Interviewer: The target is a cupin domain-containing protein from Bacteroidota, possibly just one domain of it: MSEIKSTDATPQRPDGERVLDASITEIDINAFIEKIKSESTWKDSDRNSMTIHKSEQLVVVLIGLHEGAEMKPHKAGGILSLQVLHGKIDFIAEDKKTTMKKGNMLVLHENIFHNVIALEESFLLLSIAKVKEAG

The starting nanobody, numbered sequentially along its chain, is: EVQLVESGGGLVQTGGSLRLSCTASGSLLNFLAMGWYRQVPGTQYELVAGISRSGHTRYEDSVKGRFTISRDNAKNTLYLQMNSLKPEDTGMYYCAGLGRETRLYSWGQGTQVTVSS

In silico complex, binder last:
């Protein structure tokens, strides 16, 4: 029952006044993991994901991967942070393979090709600090 | 080292169908995942369809509803049923598998698919 049911278009500001500054957004990642697992995409695909925050400067994505799922080599338009919440993955960048499990995190500079292979069912928290010129 | 051999490519008219096969020299259960990749000349490889060891599938958006990946573990064979083919589906198609213990990919030699208008 919180201020989340506010009538405002942006519930981050429960004061009832429209303010241009950023507000606090609370996110229950465990609830989002359950939501990912409940969606038909999780059953019908090797993965599912949810964007849990998106602004001009920061994107946060929760990613679920079934065993054997691979995120193809790609590069991000910003600095990325990847944290393993559950499971085990291989993270591959610049011919280096890093095996990561729960509690492990890495930070990767922009424009470096990377891919991820899930060695078992895994949930990952991805944050990207966007570079405006990269667009 | 597991060998993968593709077959079933060829020339087909727009709207036609092809079924690609990929036979492995060993059990498909030795892979974490397998898939079909394609390369259009001058481009990078793209995953067309994948299937994990547990049977979860993934498809490139442009082929969803038209292509179906499947396997027959008794025959050590991976399939791609390709329906409603379009000229943009033209390319070299490769079977690939990610070794469960090695964590290395094995690739086939490829089979050409050409879709005429």
């Amino acid at each position: 029952m919180s201020e989340i049911k506010s009538t405002d278009a942006t519930p981050q500001r429960p004061d009832g006044e429209r303010v241009l500054d950023a507000s606090i957004t609370e996110i229950d990642i465990n609830a989002f993991i359950e939501k990912i697992k409940s969606e038909s995409t999780w059953k019908d695909s090797d993965r599912n994901s949810m964007t849990i925050h998106k602004s001009e400067q920061l994107v946060v994505v929760l990613i679920g991967l079934h065993e054997g799922a691979e995120m193809k080599p790609h590069k991000a338009g910003g600095i990325l942070s990847l944290q393993v919440l559950h499971g085990k993955i291989d993270f591959i960048a610049e011919d280096k393979k890093t095996t990561m499990k729960k509690g492990n995190m890495l930070v990767l500079h922009e424009n470096i090709f990377h891919n991820v292979i899930a060695l078992e069912e895994s949930f990952l928290l991805l944050s990207i600090a966007k570079v405006k010129e990269a667009g | 080292e597991v060998q993968l051999v593709e077959s079933g490519g060829g020339l087909v008219q727009t709207g036609g169908s092809l079924r690609l096969s990929c036979t492995a020299s060993g059990s498909l259960l030795n892979f974490l995942a397998m898939g079909w990749y394609r390369q259009v000349p001058g481009t990078q490889y793209e995953l067309v369809a994948g299937i994990s060891r547990s049977g979860h599938t993934r498809y490139e958006d442009s082929v969803k509803g038209r292509f179906t990946i499947s396997r027959d573990n008794a025959k050590n064979t991976l399939y791609l049923q390709m329906n409603s083919l379009k000229p943009e589906d033209t390319g070299m198609y490769y079977c690939a598998g990610l070794g469960r213990e090695t964590r290395l990919y094995s690739w086939g030699q490829g089979t050409q698919v050409t879709v005429s208008s």

Designer: Every structure and outcome here is a computed prediction, with no experimental check.

Interviewer: What does Y105R, in the binder's CDR3, do?

Designer: The modelled interaction gets stronger. Tyrosine makes a hydrogen bond to E70, on a target strand, whereas arginine forms a salt bridge with it. A positive charge probably suits that carboxylate better than a neutral hydroxyl does. This mutant becomes the parent.

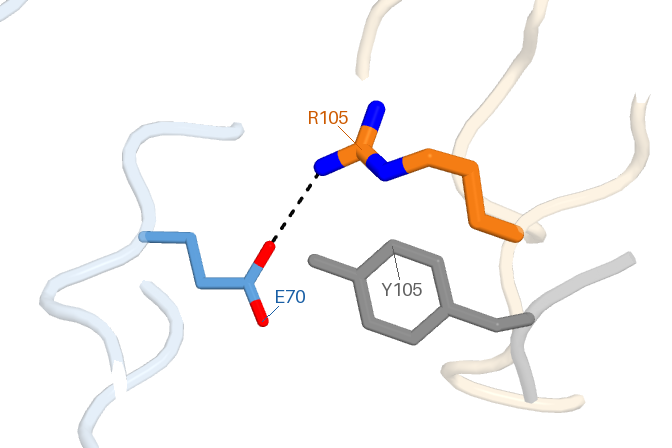
Y105R beside target E70, with the old side chain gray, the new one orange and the target blue. Here and below, any dashes link polar atoms that lie close in one sampled model; the discussion ignores those that don't recur across predictions.

Interviewer: And R105K, which keeps the charge?

Designer: That gives a much weaker modelled interaction. The parent has its salt bridge to E70, but the mutant cannot be placed reliably on the target. Charge alone seems insufficient, and arginine's longer reach and broad guanidinium group may matter. R105 stays.

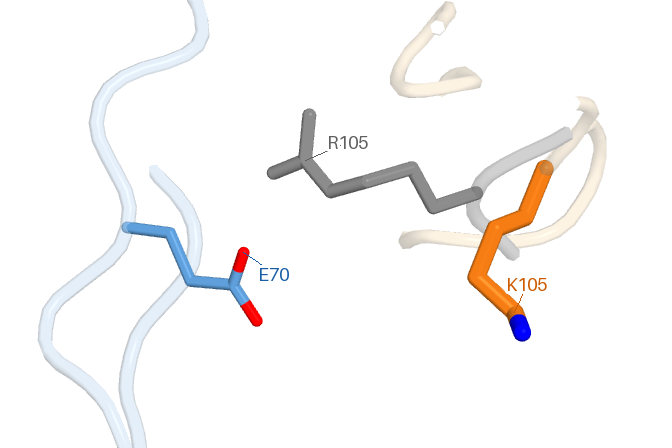
R105K near target E70, overlaid on the parent's pose.

Interviewer: What about L32R in CDR1?

Designer: The predicted interaction weakens sharply, so leucine is kept. Binder L32 rests against L119 in a target loop, while the arginine mutant has no dependable docking position. A long, charged side chain plausibly fits poorly against that hydrophobic neighbor.

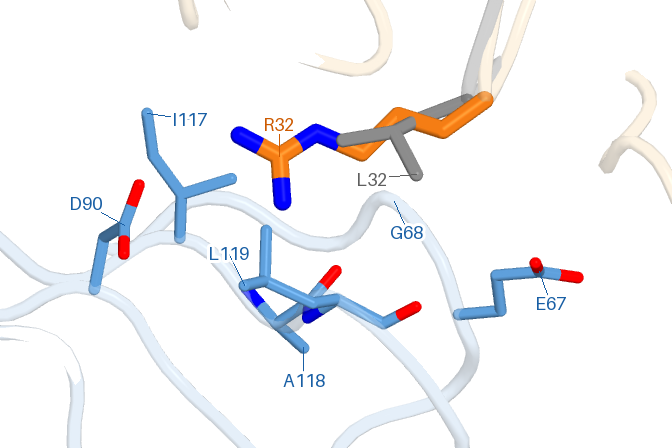
L32R overlaid on the parent's pose, near target E67, G68 and L119.

Interviewer: How does R103H fare in CDR3?

Designer: It is far weaker in the model and is dropped. Binder R103 lies against target D90 and L119 and forms a salt bridge with D90. Histidine is shorter and mostly neutral, so it may fill neither role, though the mutant's placement is too uncertain to tell.

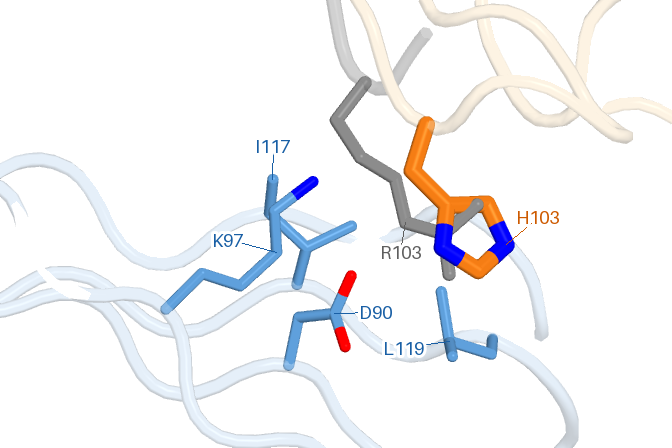
R103H with target D90, K97, I117 and L119.

Interviewer: What happens with L32A and R103V, together with R53H and S54T in CDR2?

Designer: The modelled interaction gets much weaker, and the parent stands. No trustworthy arrangement emerges. The substitutions replace the leucine against target L119, the arginine paired with D90, and residues that only graze E67. Smaller side chains at 32 and 103 could be costly, but no single substitution can be blamed.

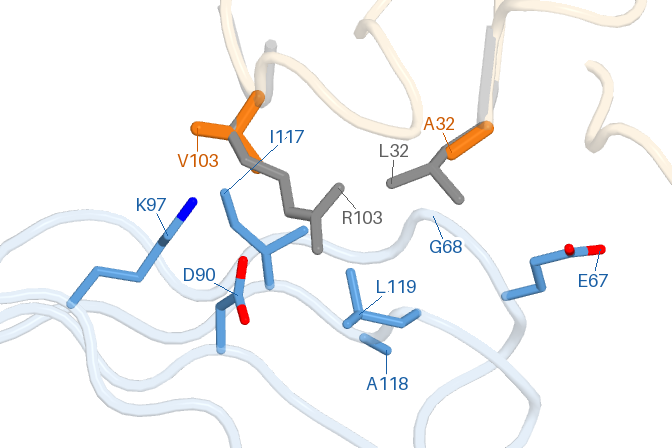
R103V and L32A overlaid on the parent's pose, near target E67, D90 and L119.

Interviewer: What does S52T do in CDR2?

Designer: It strengthens the modelled interaction and joins the parent. Serine only brushes target E67, whereas threonine settles against G68. Glycine has no side chain, so the added methyl group may find room close to the target backbone. The gain comes even though binder L32 loses contact with L119.

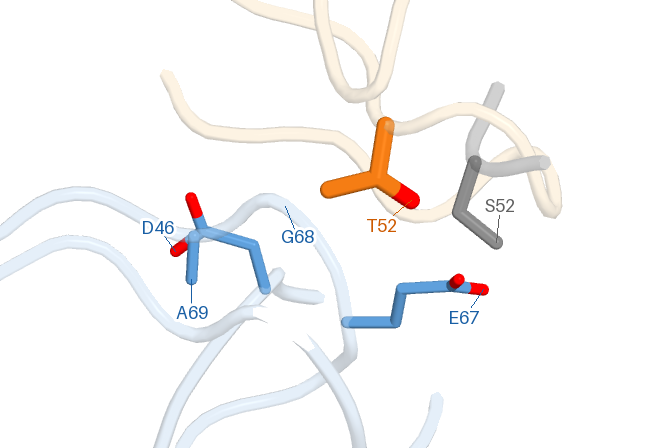
S52T with target D46, E67, G68 and A69.

Interviewer: And R105Q?

Designer: The predicted interaction is much weaker, so arginine stays. Neutral glutamine loses the E70 salt bridge and finds no lasting partner. Binder R103 also loses its contact with L119 and its backbone hydrogen bond to K97, which suggests that R105 helps seat CDR3. A new salt bridge from binder R53 to E67 does not compensate.

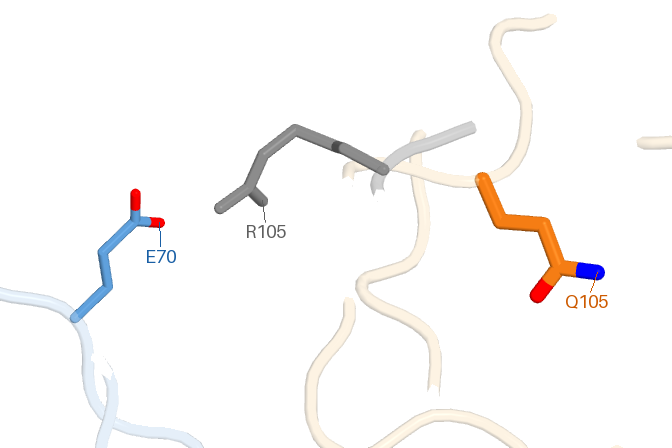
R105Q beside target E70.

Interviewer: How about L32Q?

Designer: The model gives a far weaker interaction, and leucine remains. In this parent L32 lies against target E67, but with glutamine the binder's position becomes uncertain. As with arginine, a polar group seems a poor replacement for this hydrocarbon side chain.

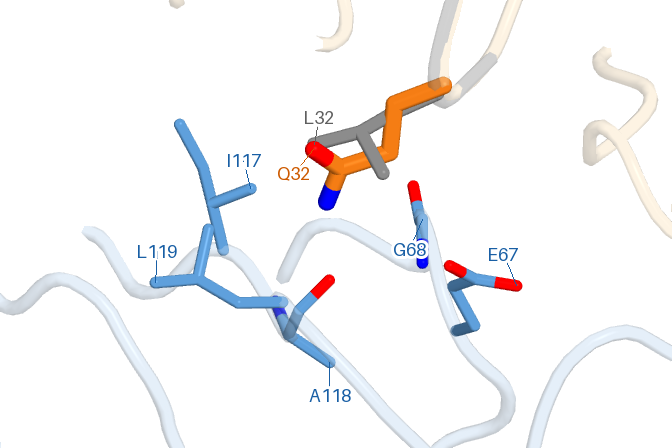
L32Q overlaid on the parent's pose, near target E67, G68 and L119.

Interviewer: What comes of combining A33V, T52V, R58P and R105K?

Designer: A much weaker modelled interaction, so none is kept. In the parent, binder A33 and T52 meet G68, R58 lies along D46 and R47, and R105 pairs with E70. The mutant has no credible pose. R105K was already very costly alone, so this says little about the others.

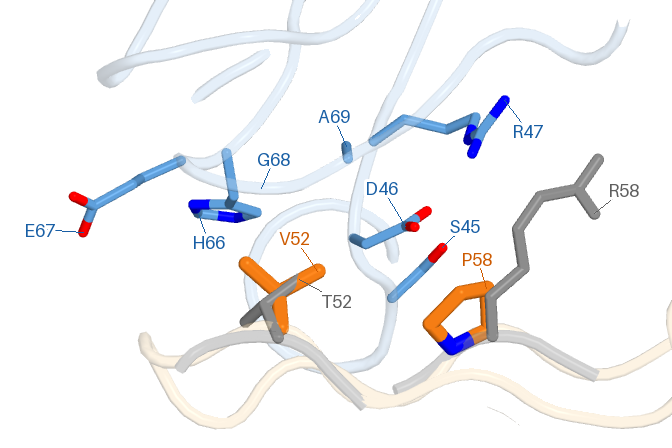
R58P and T52V overlaid on the parent's pose, near target D46, R47 and G68.

Interviewer: And R105G?

Designer: The predicted interaction drops steeply, and the parent is unchanged. Glycine leaves no side chain to pair with E70, and the model cannot settle on a placement. Extra flexibility in CDR3 might add to the loss.

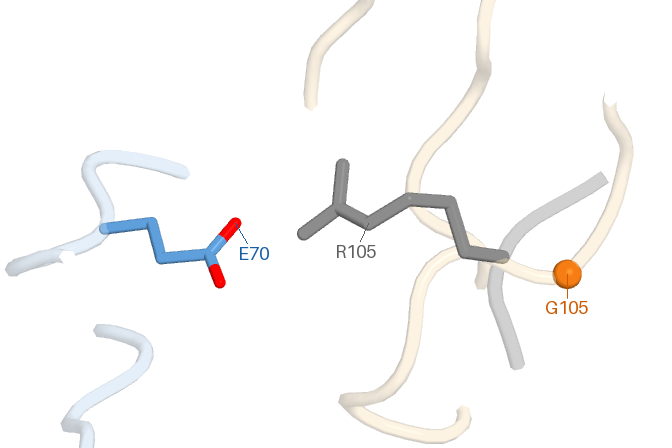
R105G near target E70, overlaid on the parent's pose.

Interviewer: What does L32F do?

Designer: The modelled interaction gets weaker, though less drastically than with arginine or glutamine. Phenylalanine keeps leucine's contact with E67 and also reaches L119, so the contacts do not explain the decline. Perhaps the site prefers a hydrophobic group smaller than a rigid ring. Leucine stays.

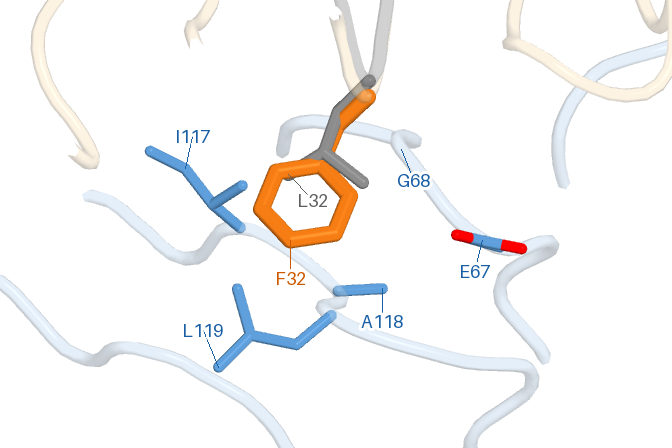
L32F with target E67, G68, I117, A118 and L119.

Interviewer: What about S54G in CDR2?

Designer: The interaction is predicted to be stronger, making this the new parent. Neither serine nor glycine holds a contact with the target. However, the neighboring binder residue R53 gains a salt bridge to E67, and L32 returns to L119. Glycine may let the loop adopt a shape that presents its neighbor better.

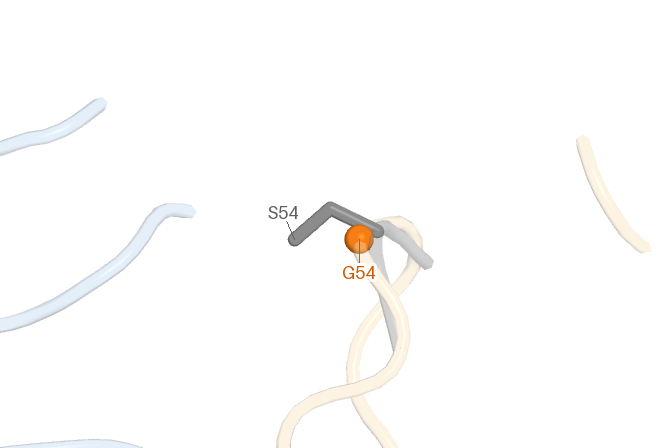
S54G, with no target residue close enough to be drawn.

Interviewer: And H56R, in the same loop?

Designer: That weakens the modelled interaction greatly. Histidine nestles against target S45, D46 and H66. Arginine still meets D46 and H66, and makes hydrogen bonds to H66 and to the backbone of helical W42 and K43. Those contacts look favorable and leave the loss unexplained, although a compact ring may simply fit better. H56 is retained.

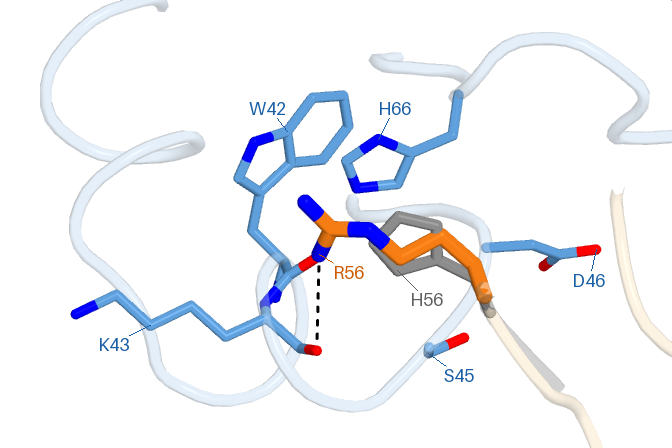
H56R with target W42, K43, S45, D46 and H66.

Interviewer: How does R58N turn out?

Designer: Much weaker, by the prediction, so R58 stays. The binder's arginine runs along target D46 and R47 and makes a hydrogen bond to the backbone of E70. Asparagine touches only D46, and binder L32 slips off L119. Arginine's reach apparently outweighs any repulsion from the target's R47.

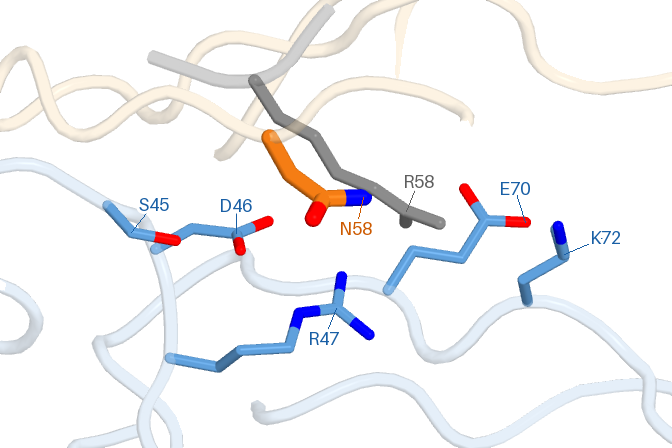
R58N with target S45, D46, R47, E70 and K72.

Interviewer: What about R103T?

Designer: The modelled interaction is about the same, and the parent keeps R103. Arginine's salt bridge to D90, hydrogen bonds to T99 and the K97 backbone, and contact with L119 give way to threonine resting on K97. It also stops crowding the like-charged target K88.

Meanwhile, binder T102 makes a hydrogen bond to D90, E101 pairs with K97, and T52 meets E67, though L32 leaves L119. The neighbors seem to compensate, so R103 is replaceable here, despite the earlier result with histidine.

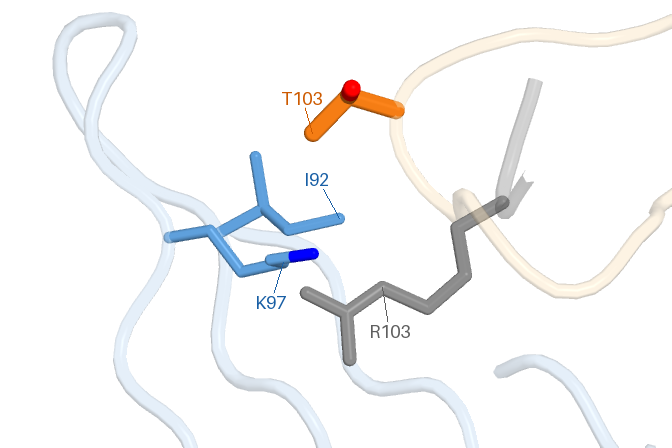
R103T near target I92 and K97, with the parent overlaid on the mutant's pose.

Interviewer: What happens with L29N, A33N, T57I and L104E together?

Designer: The modelled interaction gets stronger, and all four enter the parent. Where binder A33 simply touches G68, asparagine makes hydrogen bonds to the G68 backbone and to E70. Binder L32 also reaches G68, and R103 is no longer close to K88.

Positions 29 and 104 have no persistent target contact before or after, and 57 only skims D44, S45 and D46 either way. N33 offers the most visible explanation, but the gain belongs to the whole set.

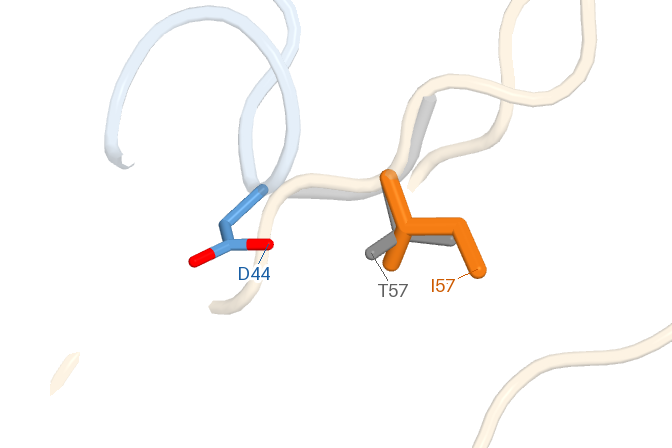
T57I beside target D44.

Interviewer: And T52L, I57Q, R58Y and R105H?

Designer: Together they leave the predicted interaction far weaker and are discarded. Binder L52 spreads from G68 to D46 and H66, Q57 loses a faint contact, and Y58 meets S45 and D46 instead of D46 and R47. H105 offers E70 a hydrogen bond in place of the salt bridge.

Binder H56 also trades D46 for K43, and R103 loses its backbone bond to K97. Giving up arginine at 58 and 105 is a plausible cause, though nothing here separates the effects.

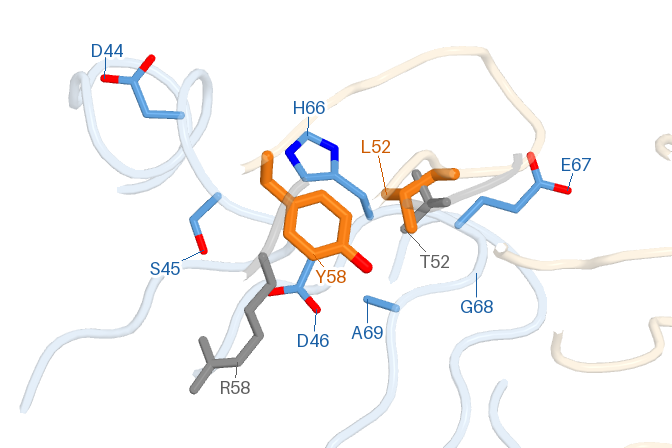
T52L and R58Y near target S45, D46, H66 and G68.

Interviewer: What about T52L, R58V, L98R and R103K?

Designer: The modelled interaction weakens greatly, so the parent holds. The binder shifts, and none of the new residues keeps a stable contact. That removes 52 from G68, 58 from D46 and R47, 98 from I117, and 103 from D90, K97 and L119. Binder H56 leaves D46 too. A charge facing hydrophobic I117 could contribute, but L98R is never tried alone.

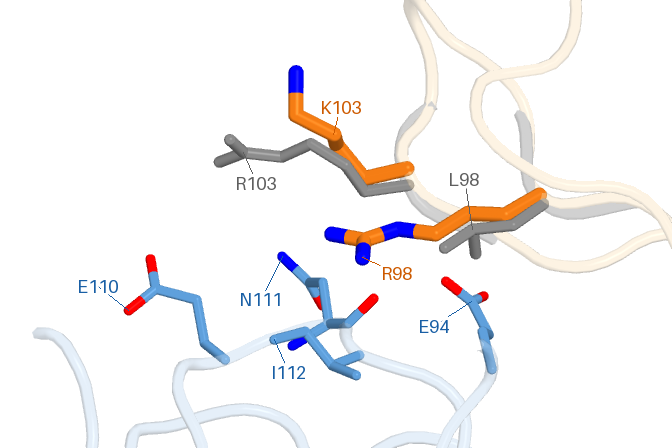
R103K and L98R near target E94, E110, N111 and I112, with the parent overlaid on the mutant's pose.

Interviewer: Which design is best overall?

Designer: The one carrying L29N, A33N, S52T, S54G, T57I, L104E and Y105R. Its modelled interaction is far stronger than the starting nanobody's, and its interface is predicted with confidence.

Its sequence is: EVQLVESGGGLVQTGGSLRLSCTASGSLNNFLNMGWYRQVPGTQYELVAGITRGGHIRYEDSVKGRFTISRDNAKNTLYLQMNSLKPEDTGMYYCAGLGRETRERSWGQGTQVTVSS

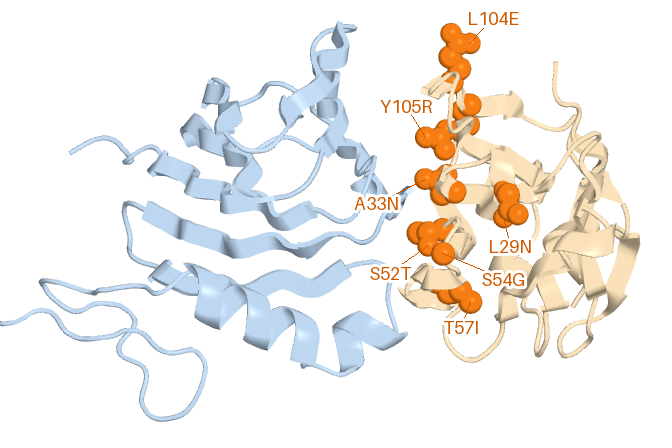
The whole final complex, with the target pale blue, the binder pale orange and side chains that differ from the start as orange spheres.

Interviewer: So what does this target want from a binder?

Designer: The predictions favor arginines facing its acidic residues. The clearest case is binder R105 with target E70, where tyrosine, lysine, glutamine and glycine all fare worse. R53 pairs with E67 and R103 with D90, although threonine can serve at 103 when neighboring residues take over. At 58, they favor arginine's long reach along D46 and R47.

Around target G68, they favor modest side chains: threonine at 52 and, with less direct evidence, a hydrogen-bonding asparagine at 33. Leucine at 32 suits the surface formed by E67, G68 and L119, while L98 covers I117. Histidine at 56 fits against D46 and H66, and glycine at 54 seems to help indirectly.

The predictions argue against polar, charged or aromatic replacements at 32, arginine at 56, a shorter side chain at 58 and histidine at 103. They also warn against assuming that the same charge, or additional contacts, will preserve a good fit.